# Designing a minibinder for methylmalonyl-CoA mutase

The target is methylmalonyl-CoA mutase: MAKRILIAKPGLDGHDRGAKIVALTLRDAGFEVIYTGLHQTPQQIVKTAIQEDVDAIGLSSLSGSYAVLIPKVMELLKNEKVDIPVIAGGVILQKDVAKLREAGVKEVFGVGTPLSKITEYFKRLLSK

The starting binder is: GRSLIALLAEYSFNLADVESREQAEEIMRQFARSGEPDARELARLMRENYPEVERFLRELRRR

Structure prediction before any mutation:
């Protein structure tokens, strides 16, 4: 029925307000949203995504460690042989977008992306 | 165009964790370089109306 999205913040970034806004916006759009809170390891994120049988993972980062941590999530999903789409957002430098896509991230919503674009993307991604 | 308040709301997830003028200036520079016209317009409006933006950011942080 409703598609399930995991919203998570990997690593030690202590800023959660942007992730909460995205989670609320997606809930208002009709998705079931699991928000794990702060300070999740890549292993915890992947474990939760599998245990909750989510349809997509949204990773939020406002720290520079996304360049290591997001690819680690992708590696762990590959090792578990699950095909859950991963979307990244937050303060992500444009120069890093191509690297994240090469690691398998489906879309990157960096600074300057409107909330309506995020909602429309998840609707399109998960309507199939 | 869209009003300052409407644009601030539309980009609030980029702004909600901003806690200093220095962080706001960095986000505004990123908005100014965005391919999204609305983000570039927001950067301009934020620069011109920073006291109003600061009030919005304080209210957003209180949530």
């Amino acid at each position: 029925m409703a598609k399930r999205i995991l919203i998570a913040k990997p690593g030690l970034d202590g800023h959660d307000r942007g992730a909460k806004i995205v989670a609320l916006t997606l809930r208002d759009a009709g998705f079931e949203v699991i928000y794990t809170g702060l300070h999740q390891t890549p292993q915890q994120i992947v474990k939760t995504a599998i245990q909750e049988d989510v349809d997509a993972i949204g990773l939020s980062s406002l720290s520079g460690s996304y360049a290591v941590l997001i690819p680690k999530v992708m590696e762990l999903l590959k090792n578990e042989k699950v095909d859950i789409p991963v979307i990244a957002g937050g303060v992500i430098l444009q120069k890093d977008v191509a690297k994240l896509r090469e690691a398998g991230v489906k879309e990157v919503f960096g600074v300057g992306t409107p909330l309506s674009k995020i909602t429309e993307y998840f609707k399109r991604l998960l309507s199939k | 165009g869209r009003s300052l308040i409407a644009l601030l709301a539309e980009y609030s997830f980029n702004l909600a964790d901003v806690e200093s003028r220095e962080q706001a200036e960095e986000i505004m520079r990123q908005f100014a370089r965005s391919g999204e016209p609305d983000a570039r317009e927001l950067a301009r409006l934020m620069r011109e109306n920073y006291p109003e933006v600061e009030r919005f950011l304080r209210e957003l942080r209180r949530r």

All structures and binding outcomes here are computational predictions, and none has been measured.

Design 1. Two replacements are made to the starting binder, our first reference: E36D and R61E. The predicted outcome for binding is a decline. In the reference, E36 rests against target P114 and forms a salt bridge with K117, while R61 touches and hydrogen-bonds to target R17. The shorter aspartate may fall short of K117, but the design has no reliable pose to confirm this.

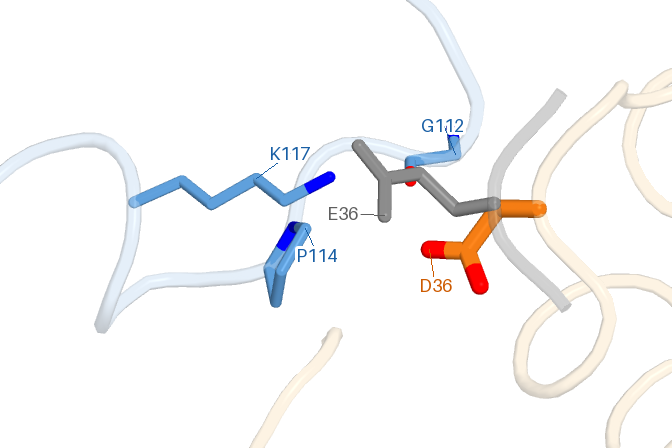
E36D beside target G112, P114 and K117, with the old side chain gray, the new one orange and target residues blue. Each close-up shows one of several predicted models, with close polar atoms joined by dashes; the text follows the consensus of the predictions, so the two can differ.

Design 2. E19G with L60Y seems to diminish predicted affinity. Glycine removes the binder's salt bridge from E19 to target R17, and tyrosine adds bulk where L60 only grazes target R17 and I21. The new pose is uncertain, and either replacement could be responsible.

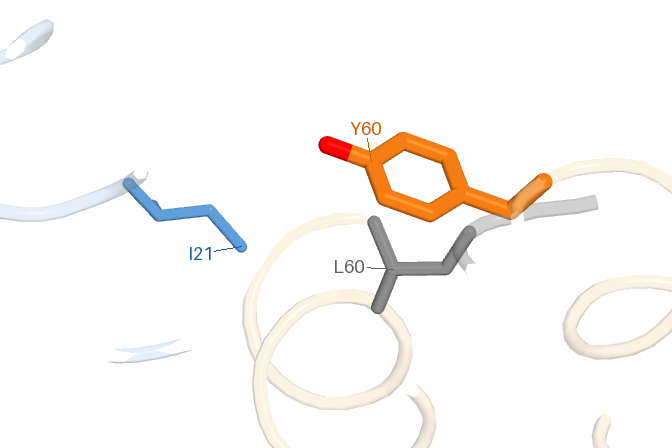
L60Y near target I21, overlaid on the reference pose.

Design 3. Predicted affinity after S12I and D17M: reduced. Binder D17 sits against target H15, R17 and L62 and hydrogen-bonds to the backbone of R17 and G18. Methionine removes a like charge near target D16, but probably sacrifices those bonds. Binder S12 only brushes the target, and neither new side chain can be placed reliably.

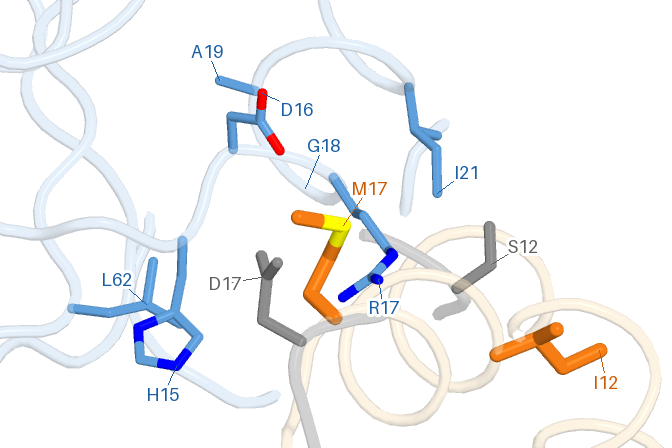
D17M and S12I on the reference pose, near target H15, D16, R17, G18, I21 and L62.

Design 4. The binder receives S12M and E36W, and modelled binding declines. Tryptophan cannot keep the salt bridge to target K117, and methionine may crowd target I21 and L115, though the resulting arrangement is unclear.

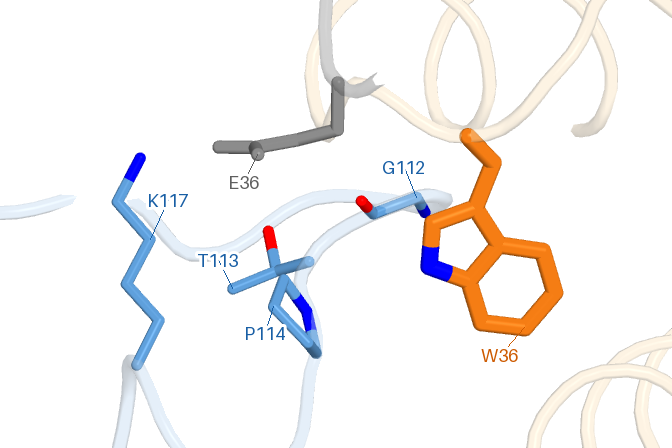
E36W on the reference pose, beside target P114 and K117.

Design 5. E10R with E19D appears to lower computed affinity. Binder E10 lies against target P114 and hydrogen-bonds to L115 and S116 at the start of a helix. Exposed backbone NH groups at such sites generally suit a carboxylate better than arginine. Shortening binder E19 may also strain its salt bridge, and no dependable pose emerges.

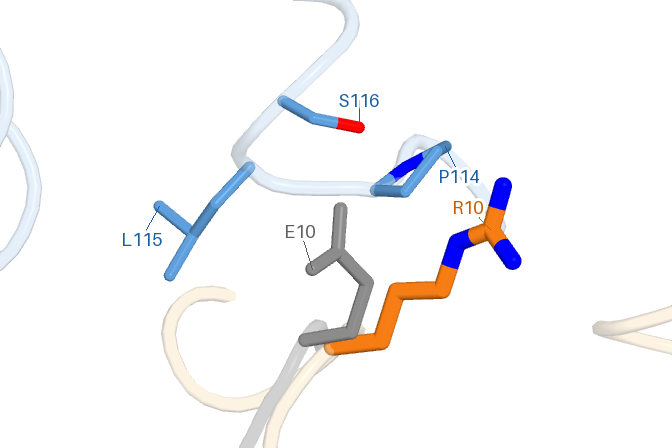
E10R beside target P114, L115 and S116.

Design 6. Expected affinity after A9V and E10L: reduced. Leucine cannot supply glutamate's side-chain hydrogen bonds, which again suggests a role for binder E10. However, valine also enlarges a residue that skims target L115, and the uncertain structure cannot separate these effects.

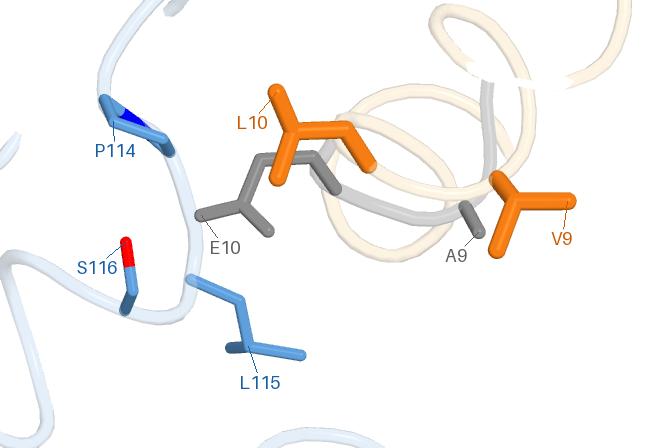
E10L and A9V near target P114, L115 and S116.

Design 7. F31N and E36D go into the binder, and the prediction is weaker binding. F31, on the binder's second helix, covers target V111 and G112. A small, polar asparagine probably covers this loop poorly, although the pose is unresolved and E36D may contribute.

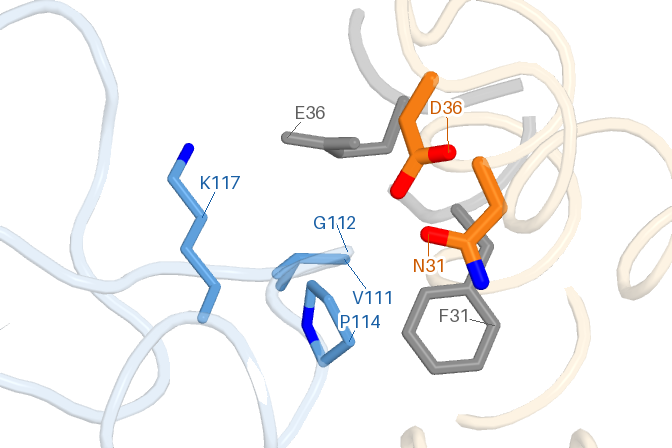
E36D and F31N with target V111, G112, P114 and K117.

Design 8. Q30G with R61Q seems to enhance predicted affinity. Glycine largely gives up Q30's contact with target V111, while Q61 keeps the packing and backbone hydrogen bond with target R17, perhaps with less charge repulsion than arginine. Elsewhere, binder S34 gains a hydrogen bond to the backbone of target G112, and binder L60 settles against target I21. Binder E10 loses a hydrogen bond to target L115, and N14 its packing against V111. Both replacements carry forward in the new reference.

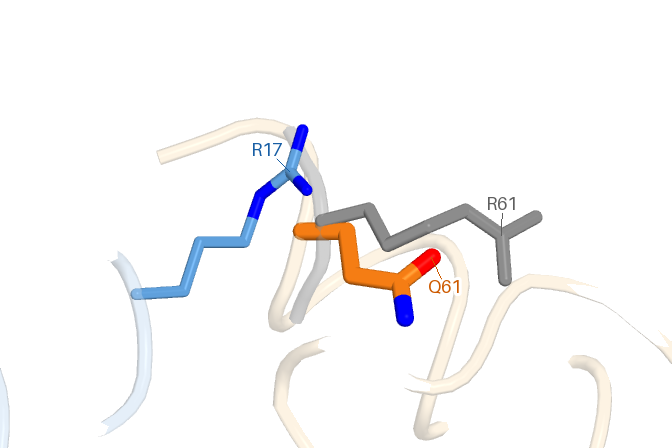
R61Q beside target R17.

Design 9. Computed affinity after F13H and G30L: greatly reduced. Binder F13 occupies a largely hydrophobic patch formed by target G18, I21, V22, T113, L115 and I118. Histidine is smaller and more polar, while leucine adds bulk near target V111. Without a trustworthy pose, the loss cannot be assigned to either.

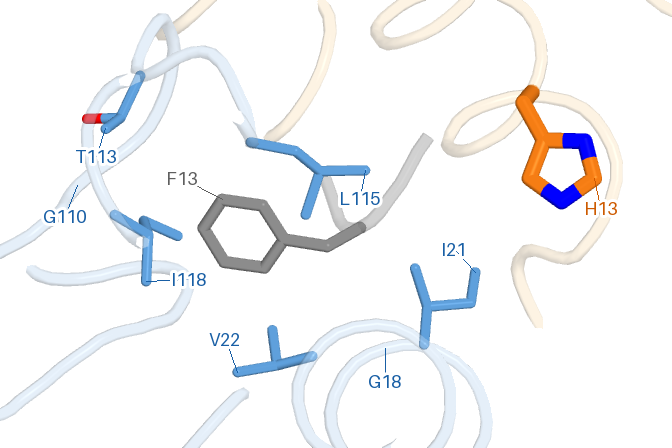
F13H on the reference pose, among target G18, I21, V22, T113, L115 and I118.

Design 10. The binder takes Y11R and Q61R, and predicted binding falls sharply. Its Y11 lies along target G112, T113 and P114, a surface that plausibly suits a flat ring better than a flexible, charged chain. Q61R also restores positive charge near target R17. The new contacts cannot be read reliably.

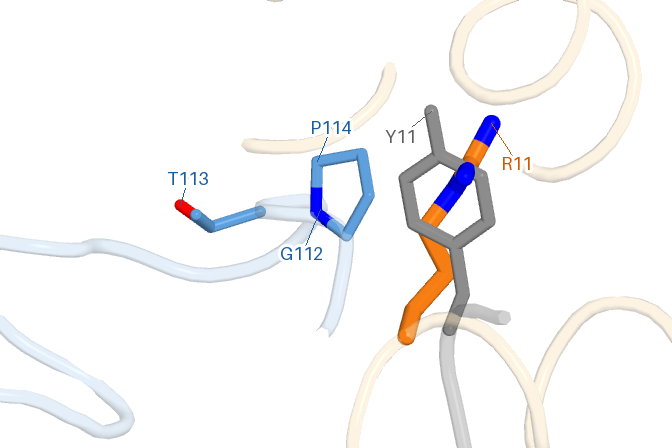
Y11R beside target G112, T113 and P114.

Design 11. G30L with Q61R seems to diminish modelled affinity. Binder L30 and N14 gain packing against target V111, and binder E19 gains a salt bridge to target R17. R61 still touches R17 but lacks Q61's backbone hydrogen bond. Added contacts evidently do not guarantee improvement. The milder decline also suggests that Q61R alone does not explain design 10.

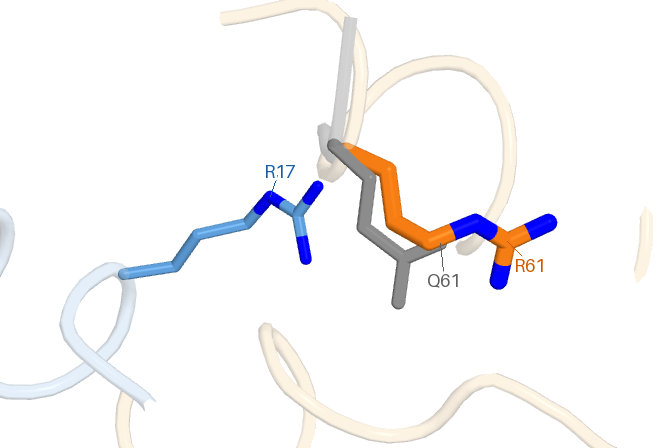
Q61R next to target R17.

Design 12. Predicted affinity after G30V and Q61D: greatly reduced. Aspartate might be expected to attract target R17, yet no convincing complex forms. Branched valine may fit poorly in the binder's second helix, or aspartate may be too short to pack as glutamine does.

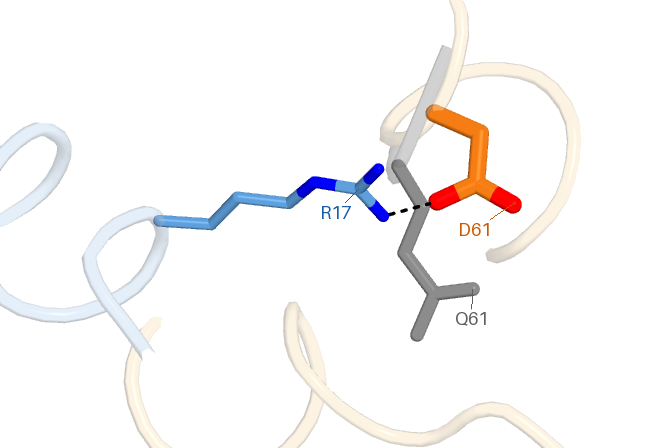
Q61D next to target R17.

Design 13. F13T and N14M are introduced, and the computed outcome is a steep decline. Threonine probably fills too little of the target's hydrophobic patch, and methionine lacks the amide with which binder N14 can hydrogen-bond to the backbone of target G112. The pose is too uncertain to say which matters more.

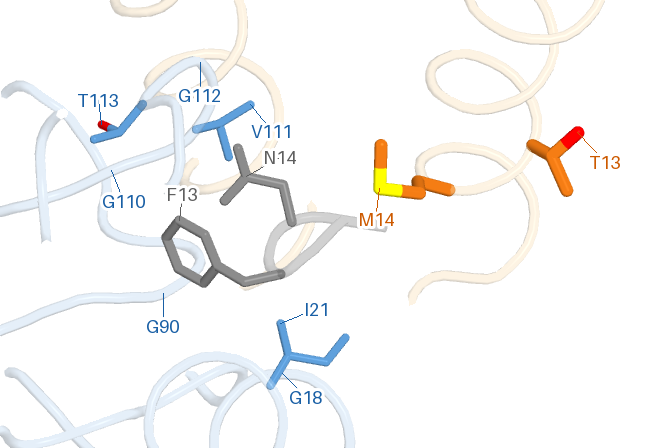
F13T and N14M on the reference pose, near target G18, I21, V111 and G112.

Design 14. F13Y with N14G seems to leave predicted affinity about intact. Binder Y13 keeps contact with target G18, V22 and I118 and adds hydrogen bonds to target S60 and the G90 backbone. Binder G14 makes a backbone hydrogen bond with target V111. These gains may be offset as binder I27 and F31 lose their packing against V111, and S34 its bond to G112. The reference stays the same.

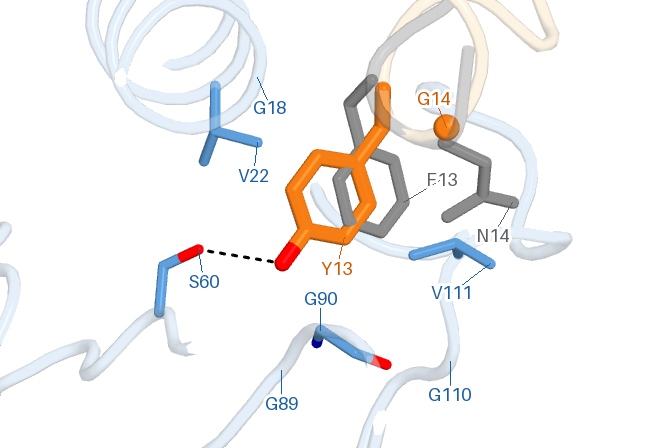
F13Y and N14G with target G18, V22, S60, G90 and V111.

Design 15. Expected affinity after S12N and E36V: greatly reduced. Valine cannot form the salt bridge to target K117, and asparagine enlarges a residue at the edge of target I21 and L115. Either could explain why the binder finds no well-defined position.

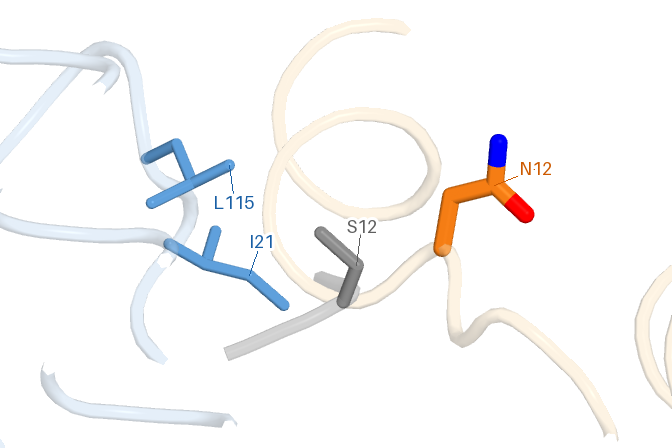
S12N on the reference pose, near target I21 and L115.

Design 16. The replacements are I27A and A39I, and modelled binding drops steeply. The first trims a side chain touching target V111, while the second enlarges one already against target G112. A gap and a clash are plausible, though no reliable structure shows them.

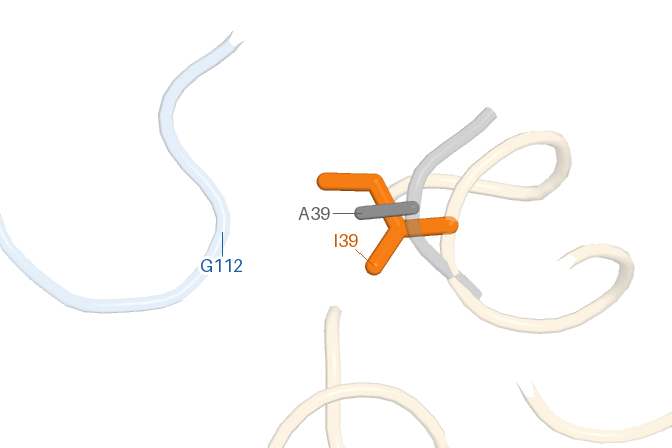
A39I beside target G112.

Design 17. A6E with F13H seems to enhance predicted affinity greatly. Binder H13 keeps contact with target G18, I21, V22 and L115, trades I118 for P114, and hydrogen-bonds to the T113 backbone. Binder N14 regains packing against target V111, and E36 adds packing against K117. Histidine may suit this spot by being both a ring and a hydrogen-bonding partner. Yet design 9 also contains F13H, so its effect appears to depend on context, and E6 cannot be dismissed despite making no lasting target contact. This becomes the reference.

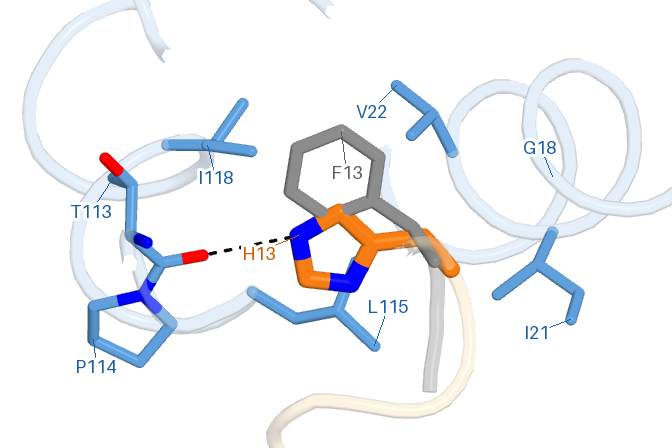
F13H among target G18, I21, V22, T113, P114, L115 and I118.

The best overall is design 17, which carries A6E, F13H, Q30G and R61Q and is predicted to bind far better than the start: GRSLIELLAEYSHNLADVESREQAEEIMRGFARSGEPDARELARLMRENYPEVERFLRELQRR

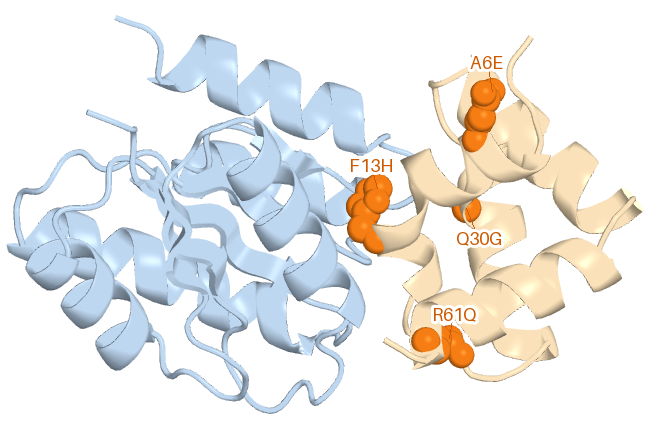
The final complex, with the target pale blue, the binder pale orange and side chains that differ from the start shown as orange spheres.

What does this target want from a binder? Because every design pairs replacements, the lessons for single positions are inferences. The predictions favor a ring at binder position 13, against target I21, V22 and L115, with histidine doing best alongside E6 and G30. They favor covering the target loop from V111 to P114 with aromatic Y11 and F31, hydrophobic I27 and small A39, while N14 and S34 hydrogen-bond to its backbone.

Around that core, they favor acidic binder residues: E10 at target L115 and S116, D17 at the backbone of target R17 and G18, and E36 beside target K117. Neutral Q61 near target R17 does best, paired with G30. The predictions argue against removing those acids, putting a charge at position 61, replacing the interface rings with non-aromatic side chains, or adding bulk at positions 12, 30 and 39.